The target is the response regulator of citrate/malate metabolism from Haloferacaceae.

Target sequence, possibly a single domain of the protein: MERERDKHGQYSSQITLEDVLDVLSSADTPVLTAKHVADALDCSSESARQKLHQLHEEGRVGKMDVGARAVVWWPAE

Starting nanobody, numbered sequentially along the chain: QLQLVESGGGLVQAGGSMRLSCAASRNLENYKVGWHRQAPGKQRELVAKIVIFRTNYADSVKGRFTISRDNTKNTVYLQMNSLKVEDTAVYYCAADNYLTGDSYWGQGTQVTVSS

The predicted pose of the binder on its target:
């Protein structure tokens, strides 16, 4: 599924913190990776990770390192 | 396995309205769902998609088409208003599981807009 792009090759809409939180809250698994969030929202993993870190700084999601390279995220409460 | 069945297509006069339905054989909670269309001699194009509450539309249909979903019925809808002859196509429902990457397609429904 291809994302829409503007005339400069950028995505036509930016994802929001609420978009990311909605993905975490609606999934039927207890945790997701940034890649799962990015795939759901048709955005880059970098964009998804930026929002996940901001949500974590605000106390709205939890995060846990899994091994040396993976991070999983979940909605707080 | 997810099965998708489109319905609601047919013949409609230009300026008219039509609603397409895509019924799924199971819930769509972890799916991105979209409507695509393929006109004669053209490549298949994405028309609209929905994931959770976020929607996106092709420029050619913005303001005329609305995608929505009813998870209690495992169904996604495409409301098409102000139809043009250029909207004539076979419309396909597609669902992509964003946890697994698996994709599923319906068999399509014909929409014909007459002048």
């Amino acid at each position: 599924m291809e994302r829409e792009r503007d005339k400069h090759g950028q995505y036509s809409s930016q994802i929001t913190l609420e978009d990311v939180l909605d993905v975490l809250s609606s999934a039927d698994t207890p945790v997701l990776t940034a890649k799962h969030v990015a795939d759901a929202l048709d955005c880059s993993s970098e964009s998804a990770r930026q929002k996940l870190h901001q949500l974590h700084e605000e106390g709205r999601v939890g995060k846990m390192d899994v091994g040396a390279r993976a991070v999983v995220w979940w909605p707080a409460e | 396995q997810l099965q998708l069945v489109e319905s609601g297509g047919g013949l409609v006069q230009a300026g008219g309205s039509m609603r397409l339905s895509c019924a799924a054989s199971r819930n769509l909670e972890n799916y991105k769902v979209g409507w695509h269309r393929q006109a004669p001699g053209k490549q298949r194009e994405l028309v609209a998609k929905i994931v959770i509450f976020r929607t996106n539309y092709a420029d050619s249909v913005k303001g005329r088409f609305t995608i929505s979903r009813d998870n209690t019925k495992n169904t996604v809808y495409l409301q098409m208003n102000s139809l043009k002859v250029e909207d004539t196509a076979v419309y396909y429902c597609a669902a992509d599981n964003y946890l697994t990457g698996d994709s599923y397609w319906g068999q399509g429904t014909q929409v014909t807009v007459s002048s």

All effects on binding described here, and the structures behind them, are computed by a structure prediction model rather than measured in a laboratory.

What happens when Arg54Met is introduced into CDR2 of the starting binder?

Prediction: Computed binding goes down. Arg54 forms a salt bridge with target Asp19, which uncharged methionine cannot do, and the model finds no reliable placement for the mutant. The starting design remains the current lead.

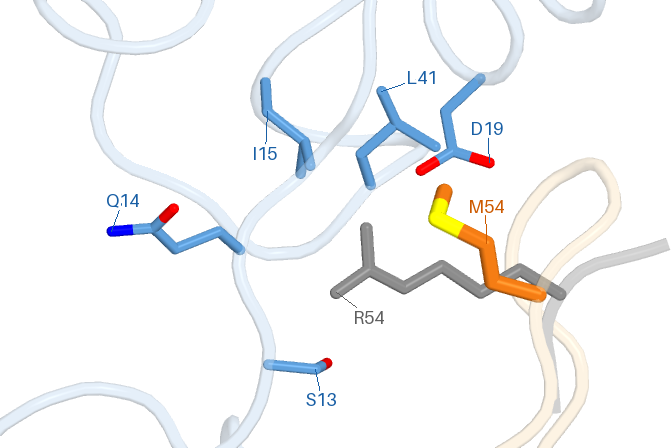
Arg54Met laid onto the earlier pose near target Ser13, Ile15 and Asp19, with the old side chain gray, the new one orange and target residues blue. Each close-up shows one of several predicted models, with close polar atoms joined by dashes; the text follows the consensus of the predictions, so the two can differ.

How does the neighboring CDR2 mutation Phe53Arg fare?

Prediction: It brings a large predicted gain. Phenylalanine only grazes target Asp22, whereas arginine forms a salt bridge with it, probably a better match for this acidic helix. The binder also shifts, bringing its Asn30 against target Asp28 and its Leu46 against target His8. This mutant becomes the current lead.

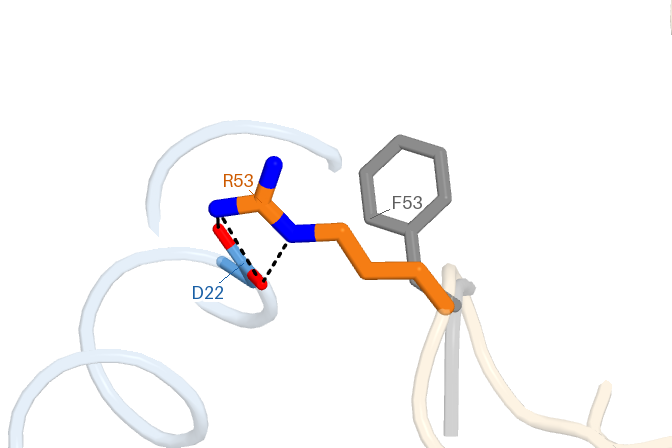
Phe53Arg beside target Asp22.

What does Ile52His, also in CDR2, do to the current lead?

Prediction: Computed binding is essentially unchanged. Histidine rests against target Asp22, Val23 and Ser26 just as isoleucine does, suggesting that this spot does not require an aliphatic side chain. The mutation is not kept.

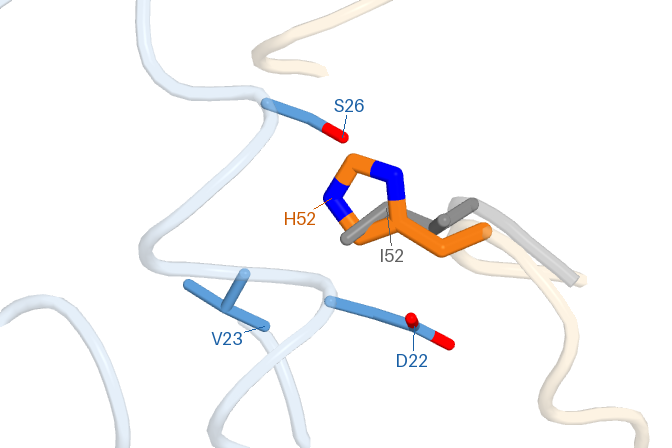
Ile52His with target Asp22, Val23 and Ser26.

Farther along CDR2, what is the effect of Ala58Asn?

Prediction: The predicted effect is neutral. Alanine only brushes target Gln10, and asparagine finds no consistent partner. Binder Leu46 loses its contacts with that glutamine at no apparent cost. The current lead keeps Ala58.

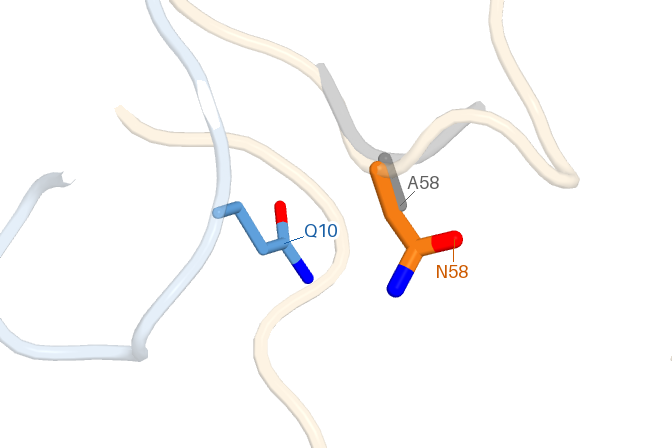
Ala58Asn near target Gln10.

What follows when Arg54Tyr places an aromatic ring in CDR2?

Prediction: The mutation is predicted to weaken binding greatly. In the current lead, Arg54 hydrogen-bonds to the backbone and side chain of target Ser13, lies against Ile15 and pairs with Asp19. Tyrosine trades all this for contact with target Leu41, apparently a poor substitute for the polar network. Arg54 stays.

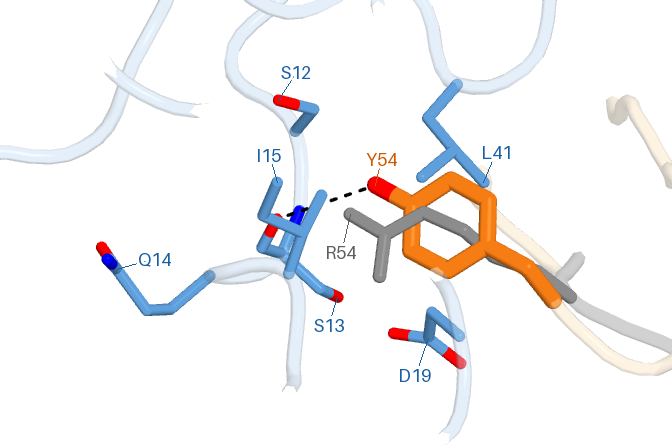
Arg54Tyr among target Ser13, Ile15, Asp19 and Leu41.

Does moving a side-chain branch, as Ile52Leu does in CDR2, change anything?

Prediction: Computed binding holds about level. Leucine still meets target Asp22 and Val23 but not Ser26, so the serine contact seems dispensable. The current lead is unchanged.

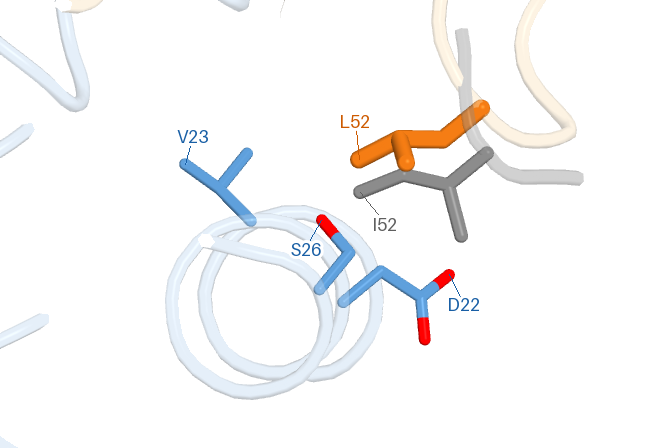
Ile52Leu alongside target Asp22, Val23 and Ser26.

How does the complex respond to Ala58Leu in CDR2?

Prediction: There is no clear predicted gain or loss. Despite its size, leucine merely skims target Gln10, as alanine does. With the asparagine result, this suggests a position on the rim of the interface. The mutation is not carried forward.

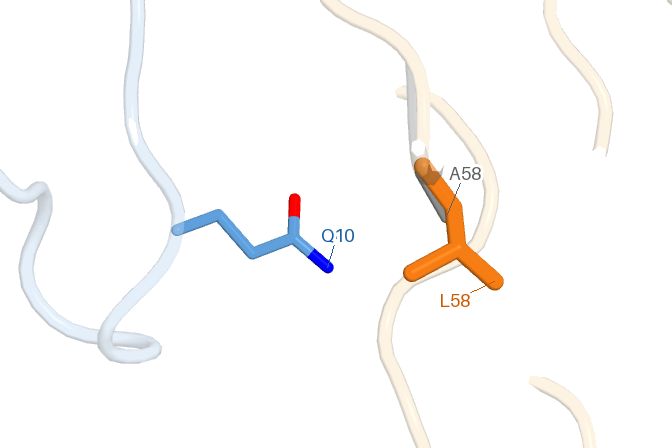
Ala58Leu next to target Gln10.

What is the outcome of Arg54His in CDR2?

Prediction: The predicted effect is negative. Histidine hydrogen-bonds to target Asp19 and touches Leu41, but gives up the salt bridge and the contacts with target Ser13 and Ile15. Being shorter and mostly neutral, it probably does only part of arginine's job, and it is not adopted.

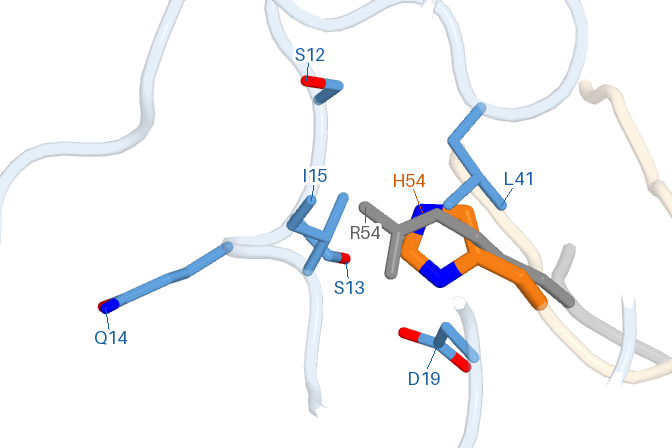
Arg54His with target Ser13, Ile15, Asp19 and Leu41.

Turning to CDR1, what does Lys32Ala do?

Prediction: It is predicted to destabilize the complex severely. Lys32 forms a salt bridge with target Asp42 and a hydrogen bond to the backbone of Asp39, while the alanine mutant has no dependable pose. Those bonds seem to outweigh any repulsion from nearby target Lys7. The binder keeps Lys32.

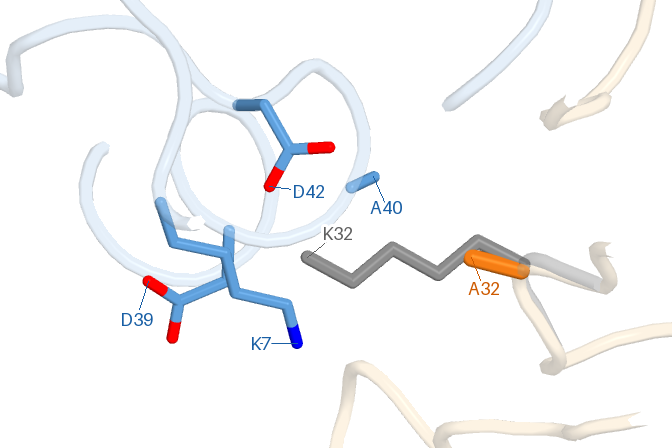
Lys32Ala laid onto the earlier pose, with target Lys7, Asp39, Ala40 and Asp42.

How does the CDR2 mutant Arg54Gln compare with the current lead?

Prediction: Computed binding goes down sharply. Arginine's network with target Ser13, Ile15 and Asp19 gives way to glancing contacts with Arg3, Asp19 and Leu41. The pose shifts, and binder Leu46 loses its backbone hydrogen bond to target Gln10. Polarity without arginine's charge and reach appears insufficient, so Arg54 remains.

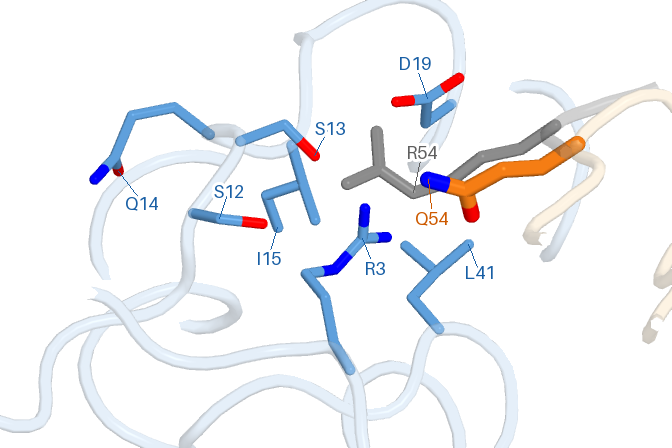
Arg54Gln amid target Arg3, Ser13, Ile15, Asp19 and Leu41.

What comes of Arg53Trp in the same loop?

Prediction: The result is a large predicted loss. The salt bridge to target Asp22 disappears, and the model cannot place the mutant with confidence. Both tryptophan and phenylalanine trail arginine here, which points to charge mattering more than aromatic surface. Arg53 is retained.

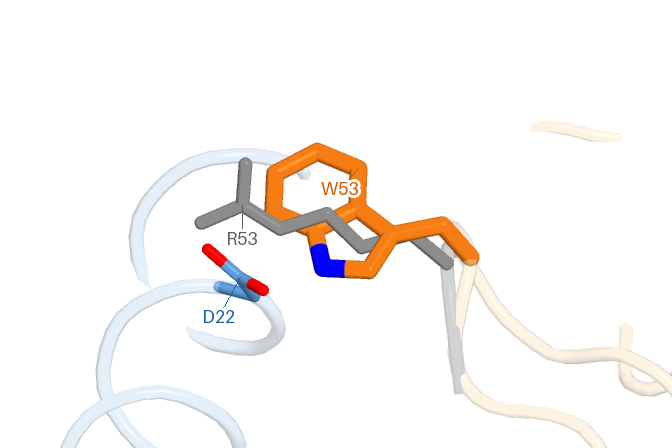
Arg53Trp laid onto the earlier pose beside target Asp22.

What happens when Asp96Arg reverses a charge in CDR3?

Prediction: Computed binding stays about the same. Aspartate pairs with target Lys7, whereas arginine pairs with target Asp39 and sits near the like charge of that lysine. Binder Lys32 also gains a salt bridge to Asp39. These changes plausibly cancel, and the current lead keeps Asp96.

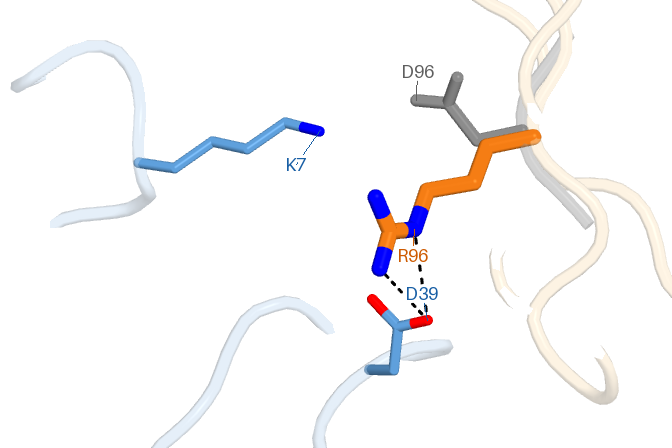
Asp96Arg with target Lys7 and Asp39.

Back in CDR2, what is the effect of Val51Asp?

Prediction: The predicted effect is strongly negative. Valine sits against target Ala40, while the mutant has no well-defined binding position. A likely reason is that aspartate puts a charge on a nonpolar contact, close to the target's acidic Asp39 and Asp42. Val51 stays.

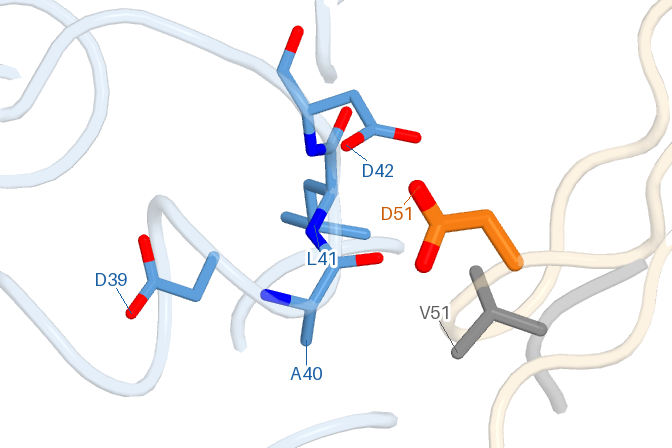
Val51Asp laid onto the earlier pose, with target Asp39, Ala40, Leu41 and Asp42.

How does Leu99Trp in CDR3 turn out?

Prediction: It is predicted to weaken binding substantially. Leucine leans on target His36, and with tryptophan the modelled arrangement becomes uncertain. The double ring may be too bulky for this site, though the contacts do not establish that. The mutation is dropped.

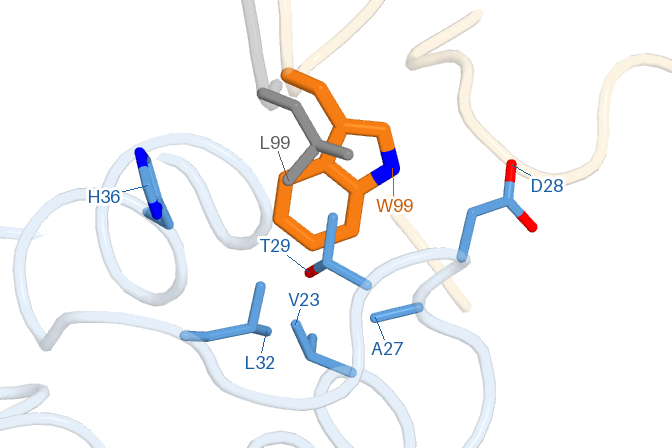
Leu99Trp near target Thr29, Leu32 and His36.

What does removing a hydroxyl from CDR3 through Tyr98Phe do?

Prediction: Computed binding goes up. The ring keeps its contacts with target Val23, Asp39 and Ala40 and adds Ala27, so this largely nonpolar patch may prefer a ring with no polar tip. Elsewhere, binder Leu99 reaches target Thr29, while binder Asn30 loses a hydrogen bond to target Asp28. Tyr98Phe joins Phe53Arg in the current lead.

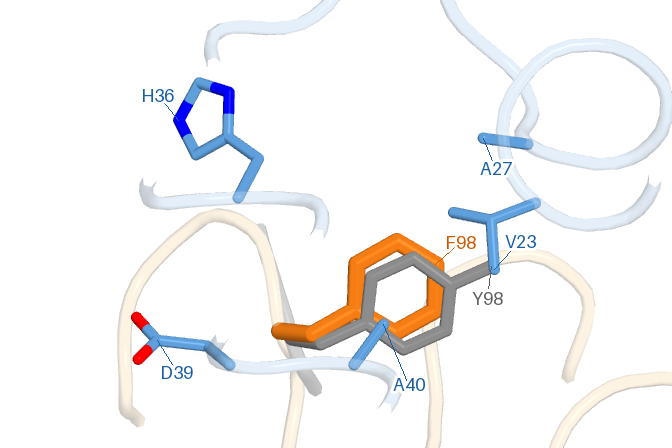
Tyr98Phe among target Val23, Ala27, Asp39 and Ala40.

On this background, how does Lys32His in CDR1 perform?

Prediction: A large predicted loss follows. Lysine engages target Asp42, Ala40 and the backbone of Asp39, whereas the histidine mutant yields no trustworthy pose. Taken with the alanine result, this suggests a need for a long, positively charged side chain. Lys32 is kept.

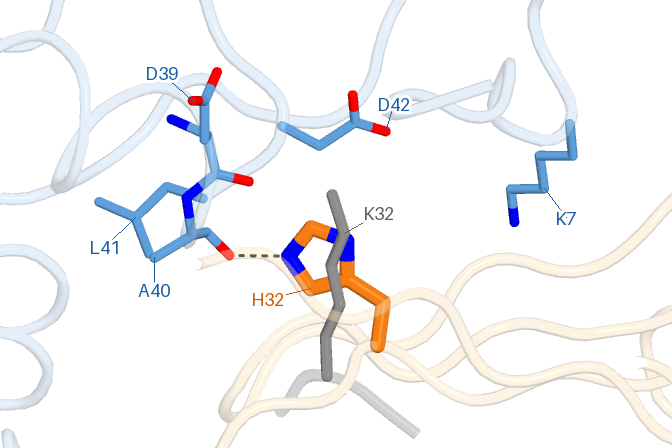
Lys32His with target Lys7, Asp39, Ala40 and Asp42.

What is the result of Phe98Ile in CDR3?

Prediction: The mutation is predicted to destabilize the complex greatly. Phenylalanine spans target Val23, Ala27, Asp39 and Ala40, bridging two helices, but with isoleucine the binder cannot be placed reliably. Hydrophobicity alone seems inadequate without the broad ring that phenylalanine and tyrosine share. Phe98 remains.

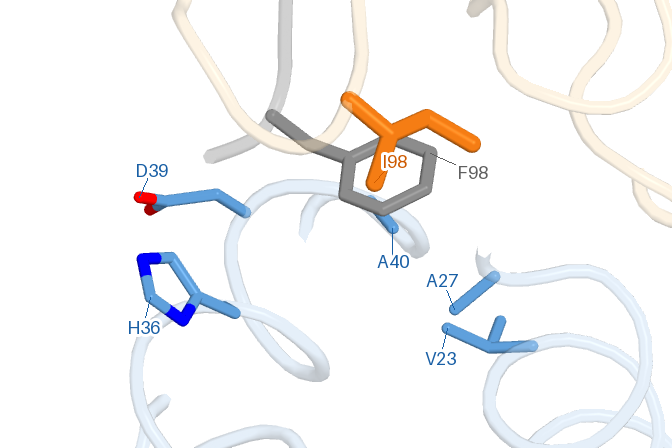
Phe98Ile near target Val23, Ala27, Asp39 and Ala40.

What happens when Ile52Ala shortens a CDR2 side chain?

Prediction: It is predicted to strengthen binding. Alanine keeps contact with target Asp22 and Val23 and lets go of Ser26. Leucine also loses that serine without any benefit, so the contacts alone do not explain the gain. A methyl group may simply fit more easily against the helix. This mutant becomes the current lead.

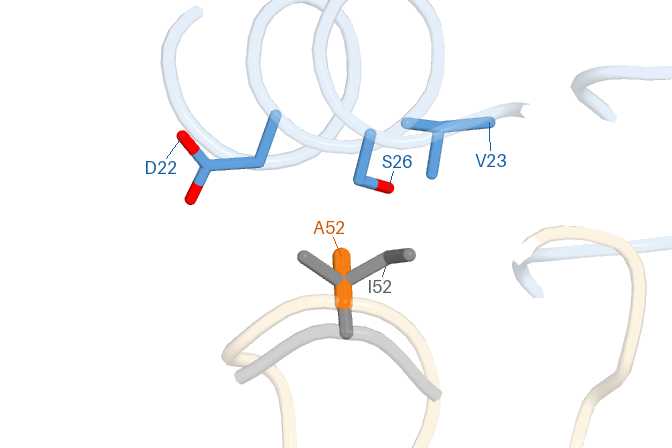
Ile52Ala beside target Asp22, Val23 and Ser26.

The best design overall combines Ile52Ala, Phe53Arg and Tyr98Phe. It shows a large predicted gain over the start, and its interface is modelled with confidence.

Final sequence: QLQLVESGGGLVQAGGSMRLSCAASRNLENYKVGWHRQAPGKQRELVAKIVARRTNYADSVKGRFTISRDNTKNTVYLQMNSLKVEDTAVYYCAADNFLTGDSYWGQGTQVTVSS

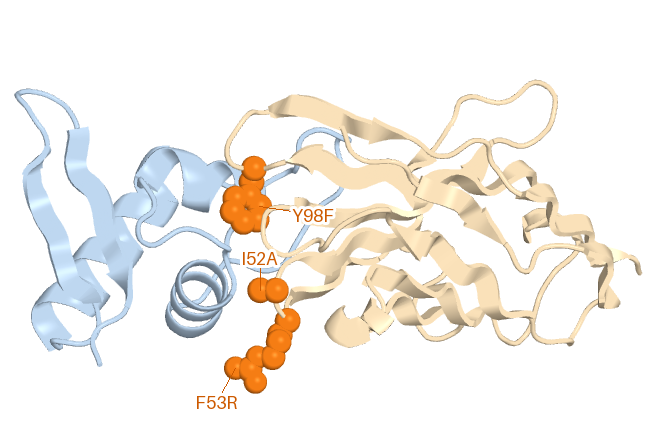
The whole final complex, with the target pale blue, the binder pale orange and the side chains that differ from the start as orange spheres.

Against this target, the predictions favor long, positively charged side chains that reach its aspartates. Binder Arg53 pairs with target Asp22, binder Arg54 with target Asp19 while also bonding to Ser13, and binder Lys32 with target Asp42. Binder Lys49 adds salt bridges to target Asp6 and Asp42, although no mutant tests its importance.

They also favor well-fitted nonpolar groups against the target's helices: a phenylalanine ring at binder position 98 across target Val23, Ala27, Leu32 and Ala40, valine at 51 on target Ala40, and leucine at 99 on target His36. Binder position 52 tolerates larger residues but does best with alanine, while 58 and 96 are indifferent to the replacements tried.

The changes to avoid in the binder, according to the predictions, are removing the positive charge at 32, 53 or 54, placing an acid at 51, exchanging the ring at 98 for a branched aliphatic side chain, and enlarging 99 to tryptophan.